Mutating an antibody Fv against a putative exported protein from Burkholderia

The target was a putative exported protein from Burkholderia, possibly a single domain of it.

Target sequence: MAKLAATVAGMHVIVAMTGKTAEVEITVYPVGQPQRRQPAVVKVQEYLDAGVSVEMILQHAMHLASTTVRTVAARHSVSALPEST

Starting Fv: VH: QVQLVQSGGEVKKPGASVKVSCKASGYTFTIRDISWVRQAPGQGLEWMGWIFLEFDAIKYAQKVQGRVSMTIDTHTSTANMELRSLRSDDTAVYYCAKMVRIIDSSGTYYYKDVWGQGTTVTVSS VL: DVVMTQSPLSLPVTLGQPASISCRSSQSLLNEFGDNYLSWFQQRPGQSPRRLIYKASNRDSGVPDRFSGSGSGTDFTLKISRVEAEDVGVYYCMQNFDNTATFGGGTKVEIK

The predicted pose of the binder on its target:
Amino acid sequence: MAKLAATVAGMHVIVAMTGKTAEVEITVYPVGQPQRRQPAVVKVQEYLDAGVSVEMILQHAMHLASTTVRTVAARHSVSALPEST
Amino acid sequence: QVQLVQSGGEVKKPGASVKVSCKASGYTFTIRDISWVRQAPGQGLEWMGWIFLEFDAIKYAQKVQGRVSMTIDTHTSTANMELRSLRSDDTAVYYCAKMVRIIDSSGTYYYKDVWGQGTTVTVSS
Amino acid sequence: DVVMTQSPLSLPVTLGQPASISCRSSQSLLNEFGDNYLSWFQQRPGQSPRRLIYKASNRDSGVPDRFSGSGSGTDFTLKISRVEAEDVGVYYCMQNFDNTATFGGGTKVEIK
């Protein structure tokens, strides 16, 4: 099961293929806390059918998620991304 | 009614560059990805690369790596392929192509490919 | 690089009879979800190419049902159940797995 993980602005960011369908799960939660948020799910079958690799899809999802986390952190100075559902 | 309309044919000398344009038309059609394929006279199809703006990604075939640039202008729905340092074996018809996902009246998705009409590039001394 | 090998190179057929074209990939085109990223294209004389089949066995919109694709992994077949005059042209297989694409060498279909 393919996945990428990073720590960005005090948050764990995880992007992973679901393993059952052509979907990517995106999970973000604060470092030092248990994961409590439901992952966001993005359908990617169209991109696979166009010839885009799983690796490129995950790298792109990680880039978008990390950019979002950094943007939210910048609005709250150096605060971690607020937990929400 | 989605169409890809390409720029006209060109005659170039070795060492020159060529830019082939590919304009998408259709009422709601805006391109964010395109593939380029060429065909030398009497030969088969050769993939040159694709550009996929959603992924900020461009991939080129190894044979043309370093000599080719691909761009898309989303405002004008125009893709461009530039091939530099032309050689006689670059003589070919150049095509742009795109897979389009269409939703029918029942809400079902299906795929259809769209190809430009081709642009003949002749490289001769 | 993935190498795509088609056979035969030339296929003379009788109108109304079946035709079969083979394509072999140097690497498996089967992904982890069970999809084979192999397409078949038709190029009629003087025209741009047209895709017939994607993911080994799925017909593109508007493609007649006399065209069918089969195979998995490295070995694929395009069949025309009853050849019509408009089927004259060159047929190409293509892999589009893992960010790249490669065409086969082509199979010329002509009426004998």

The site centered on the helical residues Q45 to A50, the G51 to S53 loop, and the helical M56, I57 and H60, with M17 to E23 and M1 alongside. Binder residues carry H: (heavy) or L: (light) and are numbered sequentially along each chain; unprefixed residues are the target's. Every structure and binding outcome here was computed, and none was measured. Each mutant was built on and compared with the template, the best design up to that point.

1. Adopting H:F52->L/H:M99->Y/L:F33->Y/L:Y37->F brought a large predicted loss of binding. In the template, H:F52 lay against Y47, A50 and V52, H:M99 against D49 and A50, and L:F33 against M17, T21, A22 and L48. L:Y37 hydrogen-bonded to Q45 and D49, which phenylalanine cannot do. The mutant had no reliable pose, and no single mutation could be blamed.

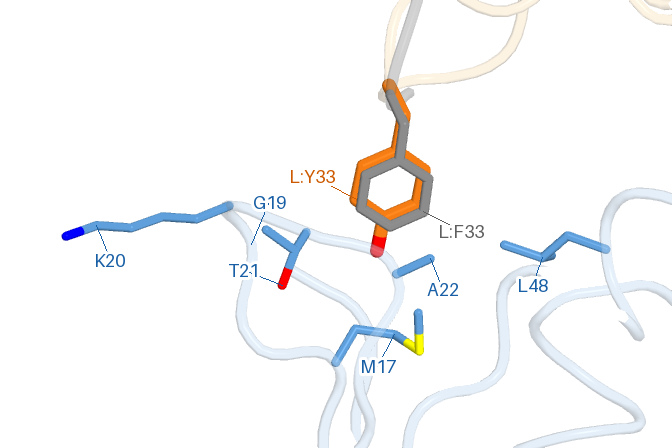
L:F33->Y laid onto the template's pose near M17, T21 and L48, with the old side chain gray, the new one orange and target residues blue. Throughout, dashed lines are the polar contacts of just the one model drawn; the text follows the consensus of the predictions, so the two can differ.

2. Predicted engagement by the H:E54->K/L:D98->R mutant fell sharply. H:E54 had rested on Y47 and made a backbone hydrogen bond with H60, while L:D98 only grazed G51 and S53. Both mutations reversed a charge, but without a dependable pose their effects could not be separated.

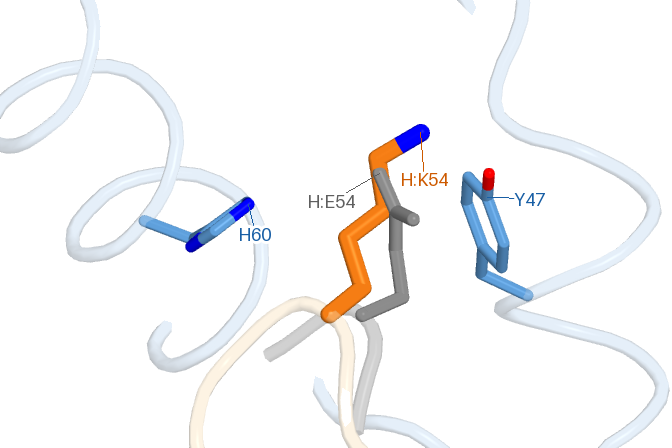
H:E54->K laid onto the template's pose beside Y47 and H60.

3. The H:E54->G/H:F55->Y/H:Y111->G/L:N99->S mutant was predicted to bind far less strongly than the template, and its placement was uncertain. H:F55 had sat among Y47, V52, M56, I57 and H60, a largely nonpolar patch that might resist a hydroxyl. The other mutations removed or shortened side chains that met Y47 (H:E54), D49 (H:Y111) and S53 (L:N99).

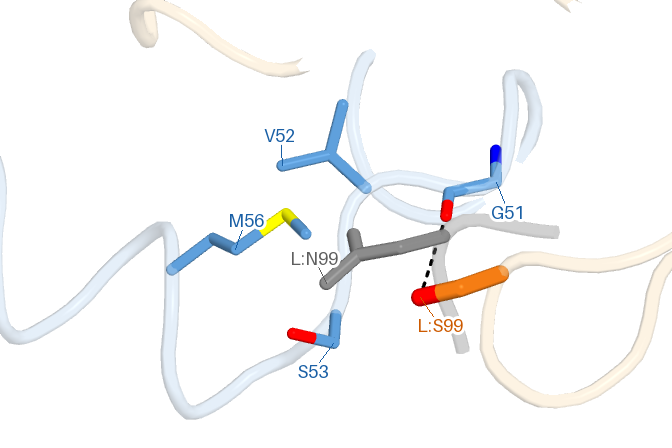
L:N99->S with G51, V52, S53 and M56.

4. With L:N96->P alone, the result was a large predicted loss of binding. This CDR-L3 asparagine had hydrogen-bonded to the D49 backbone. Proline cannot donate a hydrogen bond and restricts the loop, either of which might explain why no credible pose emerged.

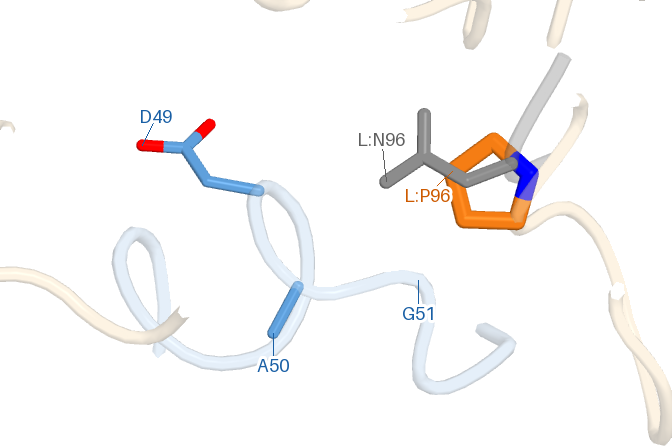
L:N96->P with D49, A50 and G51.

5. Modelled engagement by the H:E54->K/H:M99->R/L:E32->I/L:F33->Y mutant intensified. L:Y33 kept the phenylalanine's packing, added K20, and hydrogen-bonded to the T18 and T21 backbone, as suits a ring with a polar tip. H:R99 bonded to the E46 backbone and brought positive charge against D49. H:K54 lay on Y47 and H60, L:I32 made no lasting contact, and H:W50 loosened from V52 and M56. The credit could not be divided, though H:K54 and L:Y33 were evidently tolerable despite mutants 1 and 2. This became the template.

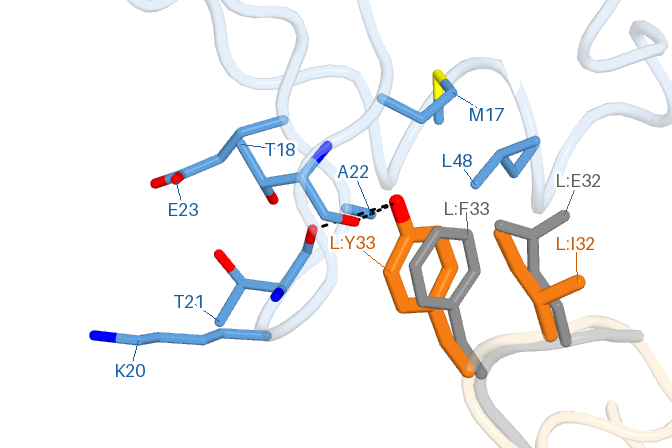
L:F33->Y and L:E32->I with M17, T18, K20, T21 and L48.

6. The H:W50->E/H:F55->V/H:Y111->R/L:N96->H mutant engaged the target far less strongly in the prediction, with no trustworthy pose. It shrank H:F55, put an acid near the nonpolar V52 and M56, and replaced the residues bonding to D49 (H:Y111) and its backbone (L:N96). Any of these might have contributed.

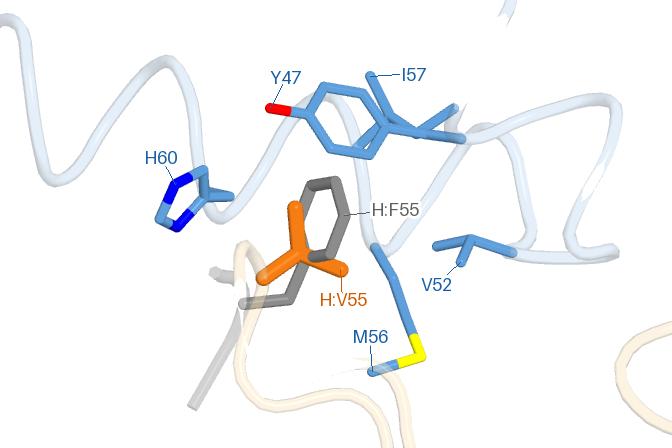
H:F55->V with Y47, V52, M56, I57 and H60.

7. Taking on L:N31->D/L:D35->T led to a steep drop in predicted binding. In CDR-L1, L:N31 had only brushed L48, and L:D35 had hydrogen-bonded to Q45. Threonine may have been too short on polar reach, or the new acid unwelcome near L48, but the pose was too uncertain to tell.

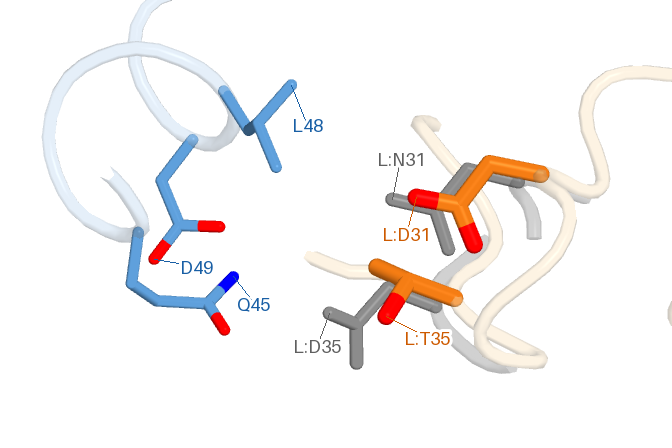
L:D35->T and L:N31->D laid onto the template's pose near Q45, L48 and D49.

8. Computed engagement by the L:N96->Y mutant waned. The tyrosine traded the bond to the D49 backbone for packing on A50 and G51. L:D35 and L:Y37 both lost their bonds to Q45, and L:Y37 turned to the L48 backbone and G51. The ring apparently disturbed a polar network that the compact amide had fitted.

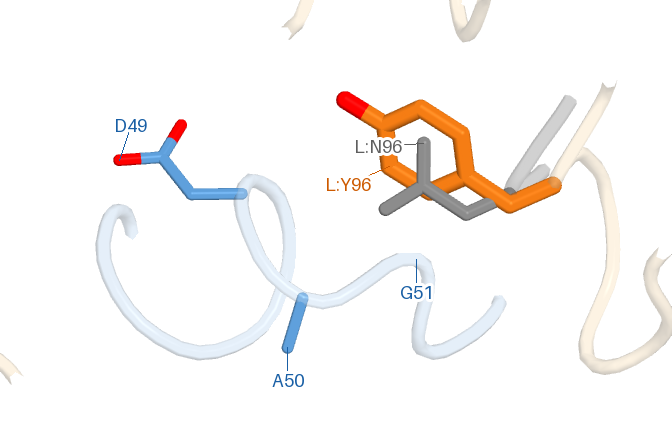
L:N96->Y with D49, A50 and G51.

9. The L:D35->Q mutant was predicted to bind about as strongly as the template. Glutamine kept the bond to Q45 and removed a negative charge near D49, while H:W50 gained contact with V52 and L:I32 with M17. The like-charge pairing had apparently cost little. The mutation was not kept.

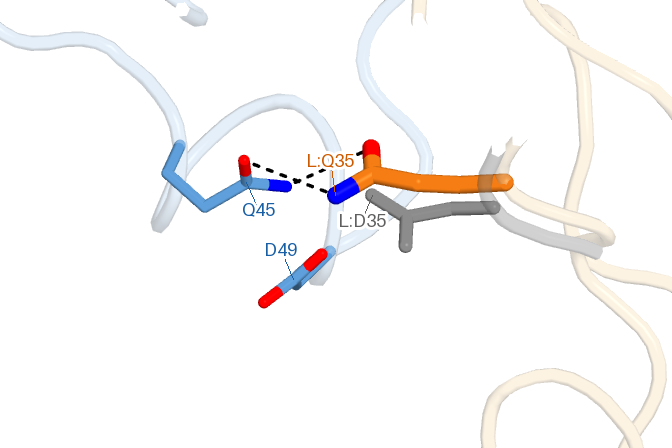
L:D35->Q with Q45 and D49.

10. Introducing H:R99->L/L:L29->V/L:Y33->F/L:F97->H produced a large predicted loss of binding and no settled pose. It removed the arginine next to E46 and D49 and the hydroxyl near the T18 and T21 backbone. L:L29 and L:F97 had made little or no contact, though they might have supported their loops.

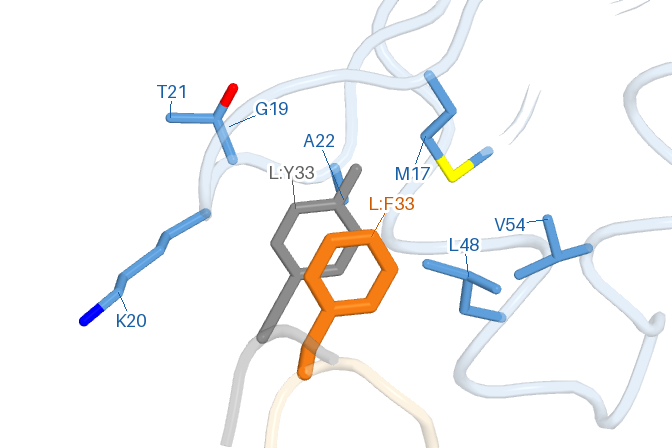
L:Y33->F with M17, K20, T21, A22 and L48.

11. Predicted engagement by the H:D113->I/L:D98->N mutant strengthened. H:I113, like the aspartate before it, had no persistent target contact, and L:N98 still rested on S53. H:Y111 gained a hydrogen bond to E46 as H:R101 lost its salt bridge there. These contacts did not clearly explain the gain; shedding negative charge against a site bearing E46 and D49 may have helped. Both mutations were carried forward.

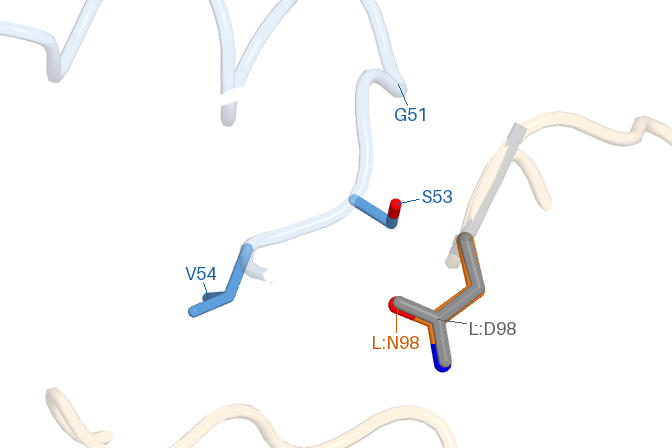
L:D98->N with G51, S53 and V54.

12. The H:A57->L mutant bound more strongly than the template in the model. The alanine in CDR-H2 had reached only M56, whereas leucine also covered V52, probably filling out the hydrophobic patch. H:W50 gained A50 and G51, and L:I32 gained M1. H:R99 lost its bond to the E46 backbone and L:N99 its contact with M56. This became the template.

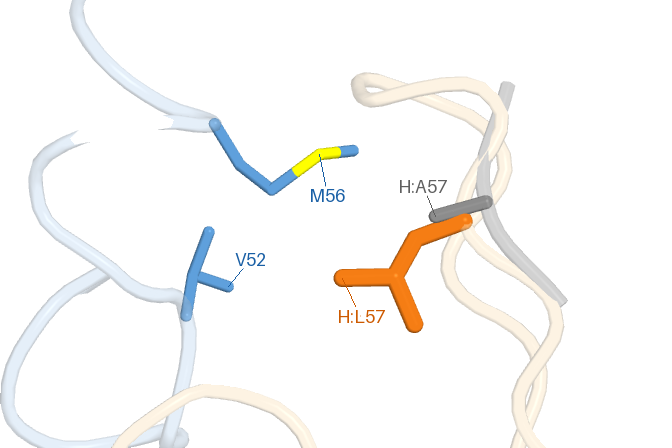
H:A57->L with V52 and M56.

13. With H:K54->G/L:Y33->D/L:N96->M/L:N99->S, predicted binding dropped heavily, and the pose shifted. H:G54 lost H60 and hardly met Y47. L:D33 gave up the tyrosine's contacts around T21 for V54, L:M96 lost the D49 backbone bond, and L:S99 bonded only to the backbone of G51 and S53. A new salt bridge from H:R32 to E46 did not compensate, presumably because so many anchors went together.

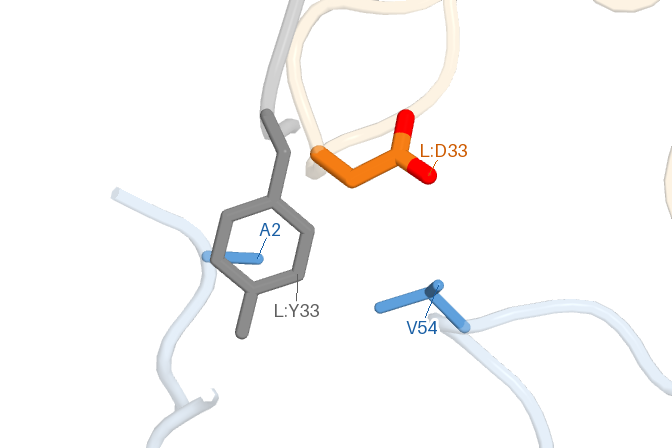
L:Y33->D, with the template laid onto the new pose, near A2 and V54.

14. Modelled engagement by the H:R99->N/L:Y37->T mutant weakened. H:N99 no longer reached D49 and A50. L:T37 lost the tyrosine's bonds to Q45 and D49 and only skimmed L48. Both side chains seemed too short to span the gap, although their shares of the loss were unknown.

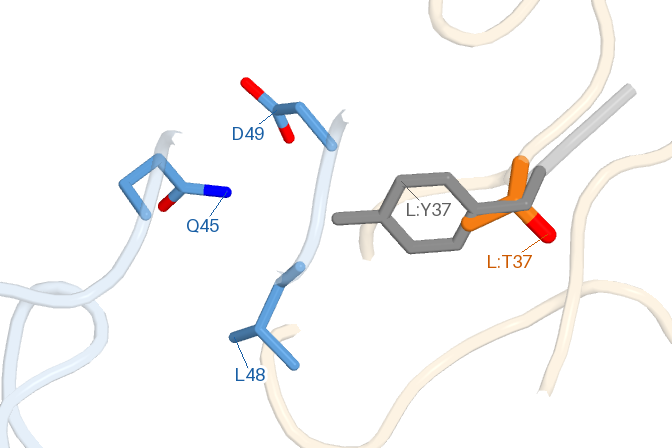
L:Y37->T with Q45, L48 and D49.

15. The H:F55->Y/L:Y33->T/L:D35->G/L:N99->R mutant was expected to bind far less strongly than the template. It added a hydroxyl at the hydrophobic patch, removed the ring beside T21 and the side chain bonding to Q45, and put a long cation by S53. No convincing pose remained to distinguish these effects.

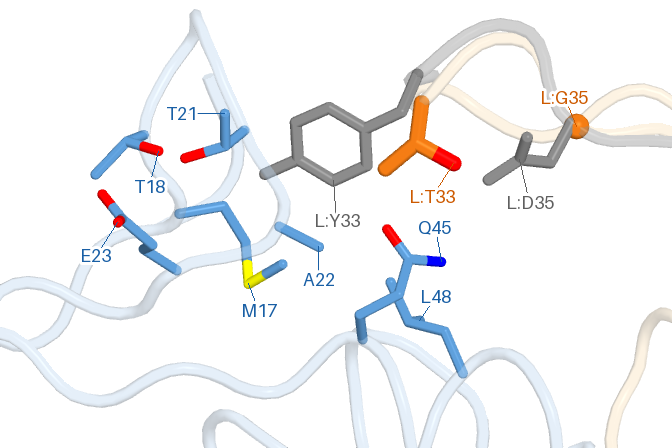
L:Y33->T and L:D35->G laid onto the template's pose near M17, T21, Q45 and L48.

16. Making L:N99->G alone gave a predicted loss of binding. The main-chain bond to G51 survived, but the packing on S53 and the hydrogen bonds to its side chain and backbone vanished. The asparagine's hold on S53 therefore seemed to matter, though glycine might also have loosened CDR-L3.

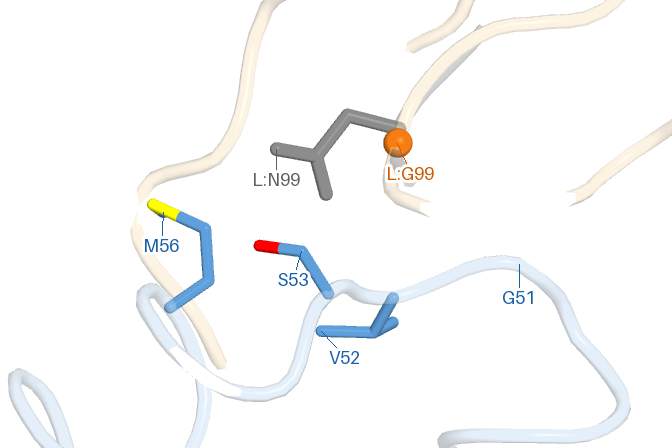
L:N99->G with G51, V52, S53 and M56.

17. Predicted engagement by the L:Y37->H mutant stayed about level. Histidine lost the bonds to Q45 and D49 but kept the packing on L48 and bonded to its backbone, while L:N96 gained a bond to the A50 backbone. A polar ring could apparently find other partners here. The template was retained.

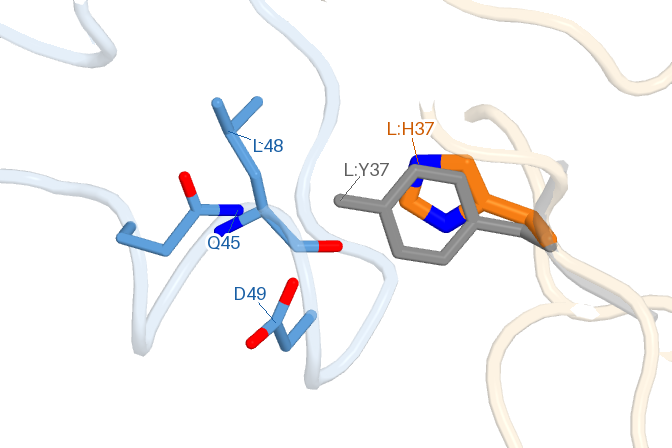
L:Y37->H with Q45, L48 and D49.

18. The H:F55->V/L:N99->H mutant was computed to bind far less strongly than the template. H:V55 kept Y47, V52 and H60 but lost M56 and I57, and its neighbors H:K54 and H:L57 slipped off H60 and V52, respectively. L:H99 kept most of the asparagine's contacts, except the S53 backbone bond. An underfilled hydrophobic patch was a plausible cause, but neither mutation was tested alone.

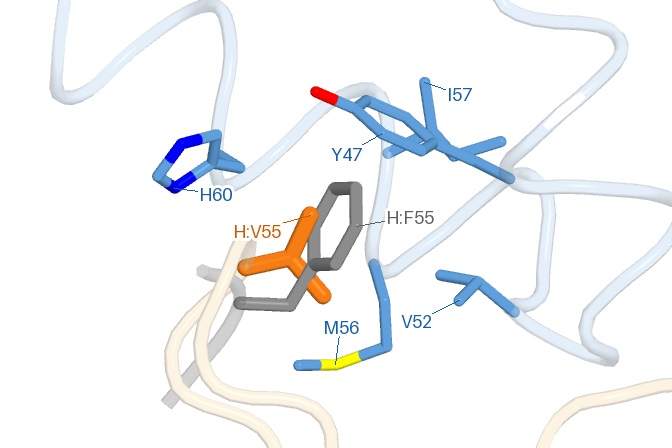
H:F55->V with Y47, V52, M56, I57 and H60.

The best design was mutant 12, which carried H:E54->K/H:A57->L/H:M99->R/H:D113->I/L:E32->I/L:F33->Y/L:D98->N. It had a confidently modelled interface and was predicted to bind far better than the starting Fv.

Final Fv: VH: QVQLVQSGGEVKKPGASVKVSCKASGYTFTIRDISWVRQAPGQGLEWMGWIFLKFDLIKYAQKVQGRVSMTIDTHTSTANMELRSLRSDDTAVYYCAKRVRIIDSSGTYYYKIVWGQGTTVTVSS VL: DVVMTQSPLSLPVTLGQPASISCRSSQSLLNIYGDNYLSWFQQRPGQSPRRLIYKASNRDSGVPDRFSGSGSGTDFTLKISRVEAEDVGVYYCMQNFNNTATFGGGTKVEIK

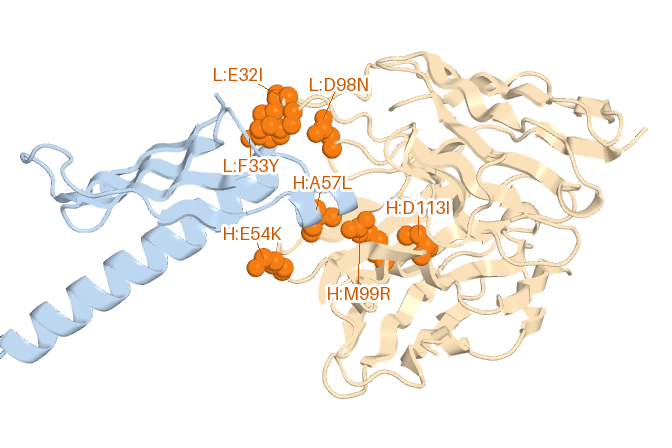
The whole final complex, with the target pale blue, the binder pale orange and side chains differing from the start as orange spheres.

The predictions favored large nonpolar side chains over Y47, V52, M56 and I57, with H:F55 at the center, H:W50 and H:F52 alongside, and leucine over alanine at H:57. They favored compact amides at L:96 and L:99, bonding to the D49 backbone and to S53. Around Q45 and L48 there was latitude: aspartate or glutamine served at L:35, and tyrosine or histidine at L:37.

The best design also set H:R99, L:K55 and H:Y111 against the acidic D49 and E46, L:Y33 against the T18 to A22 loop, and H:K54 against Y47 and H60. It had lost acids at H:113, L:32 and L:98. Support for these features was less direct, since none was tested singly.

The predictions argued most clearly against proline or tyrosine at L:96 and glycine at L:99. Every combination that replaced H:F55 or L:Y33, or shortened H:R99, also fared worse.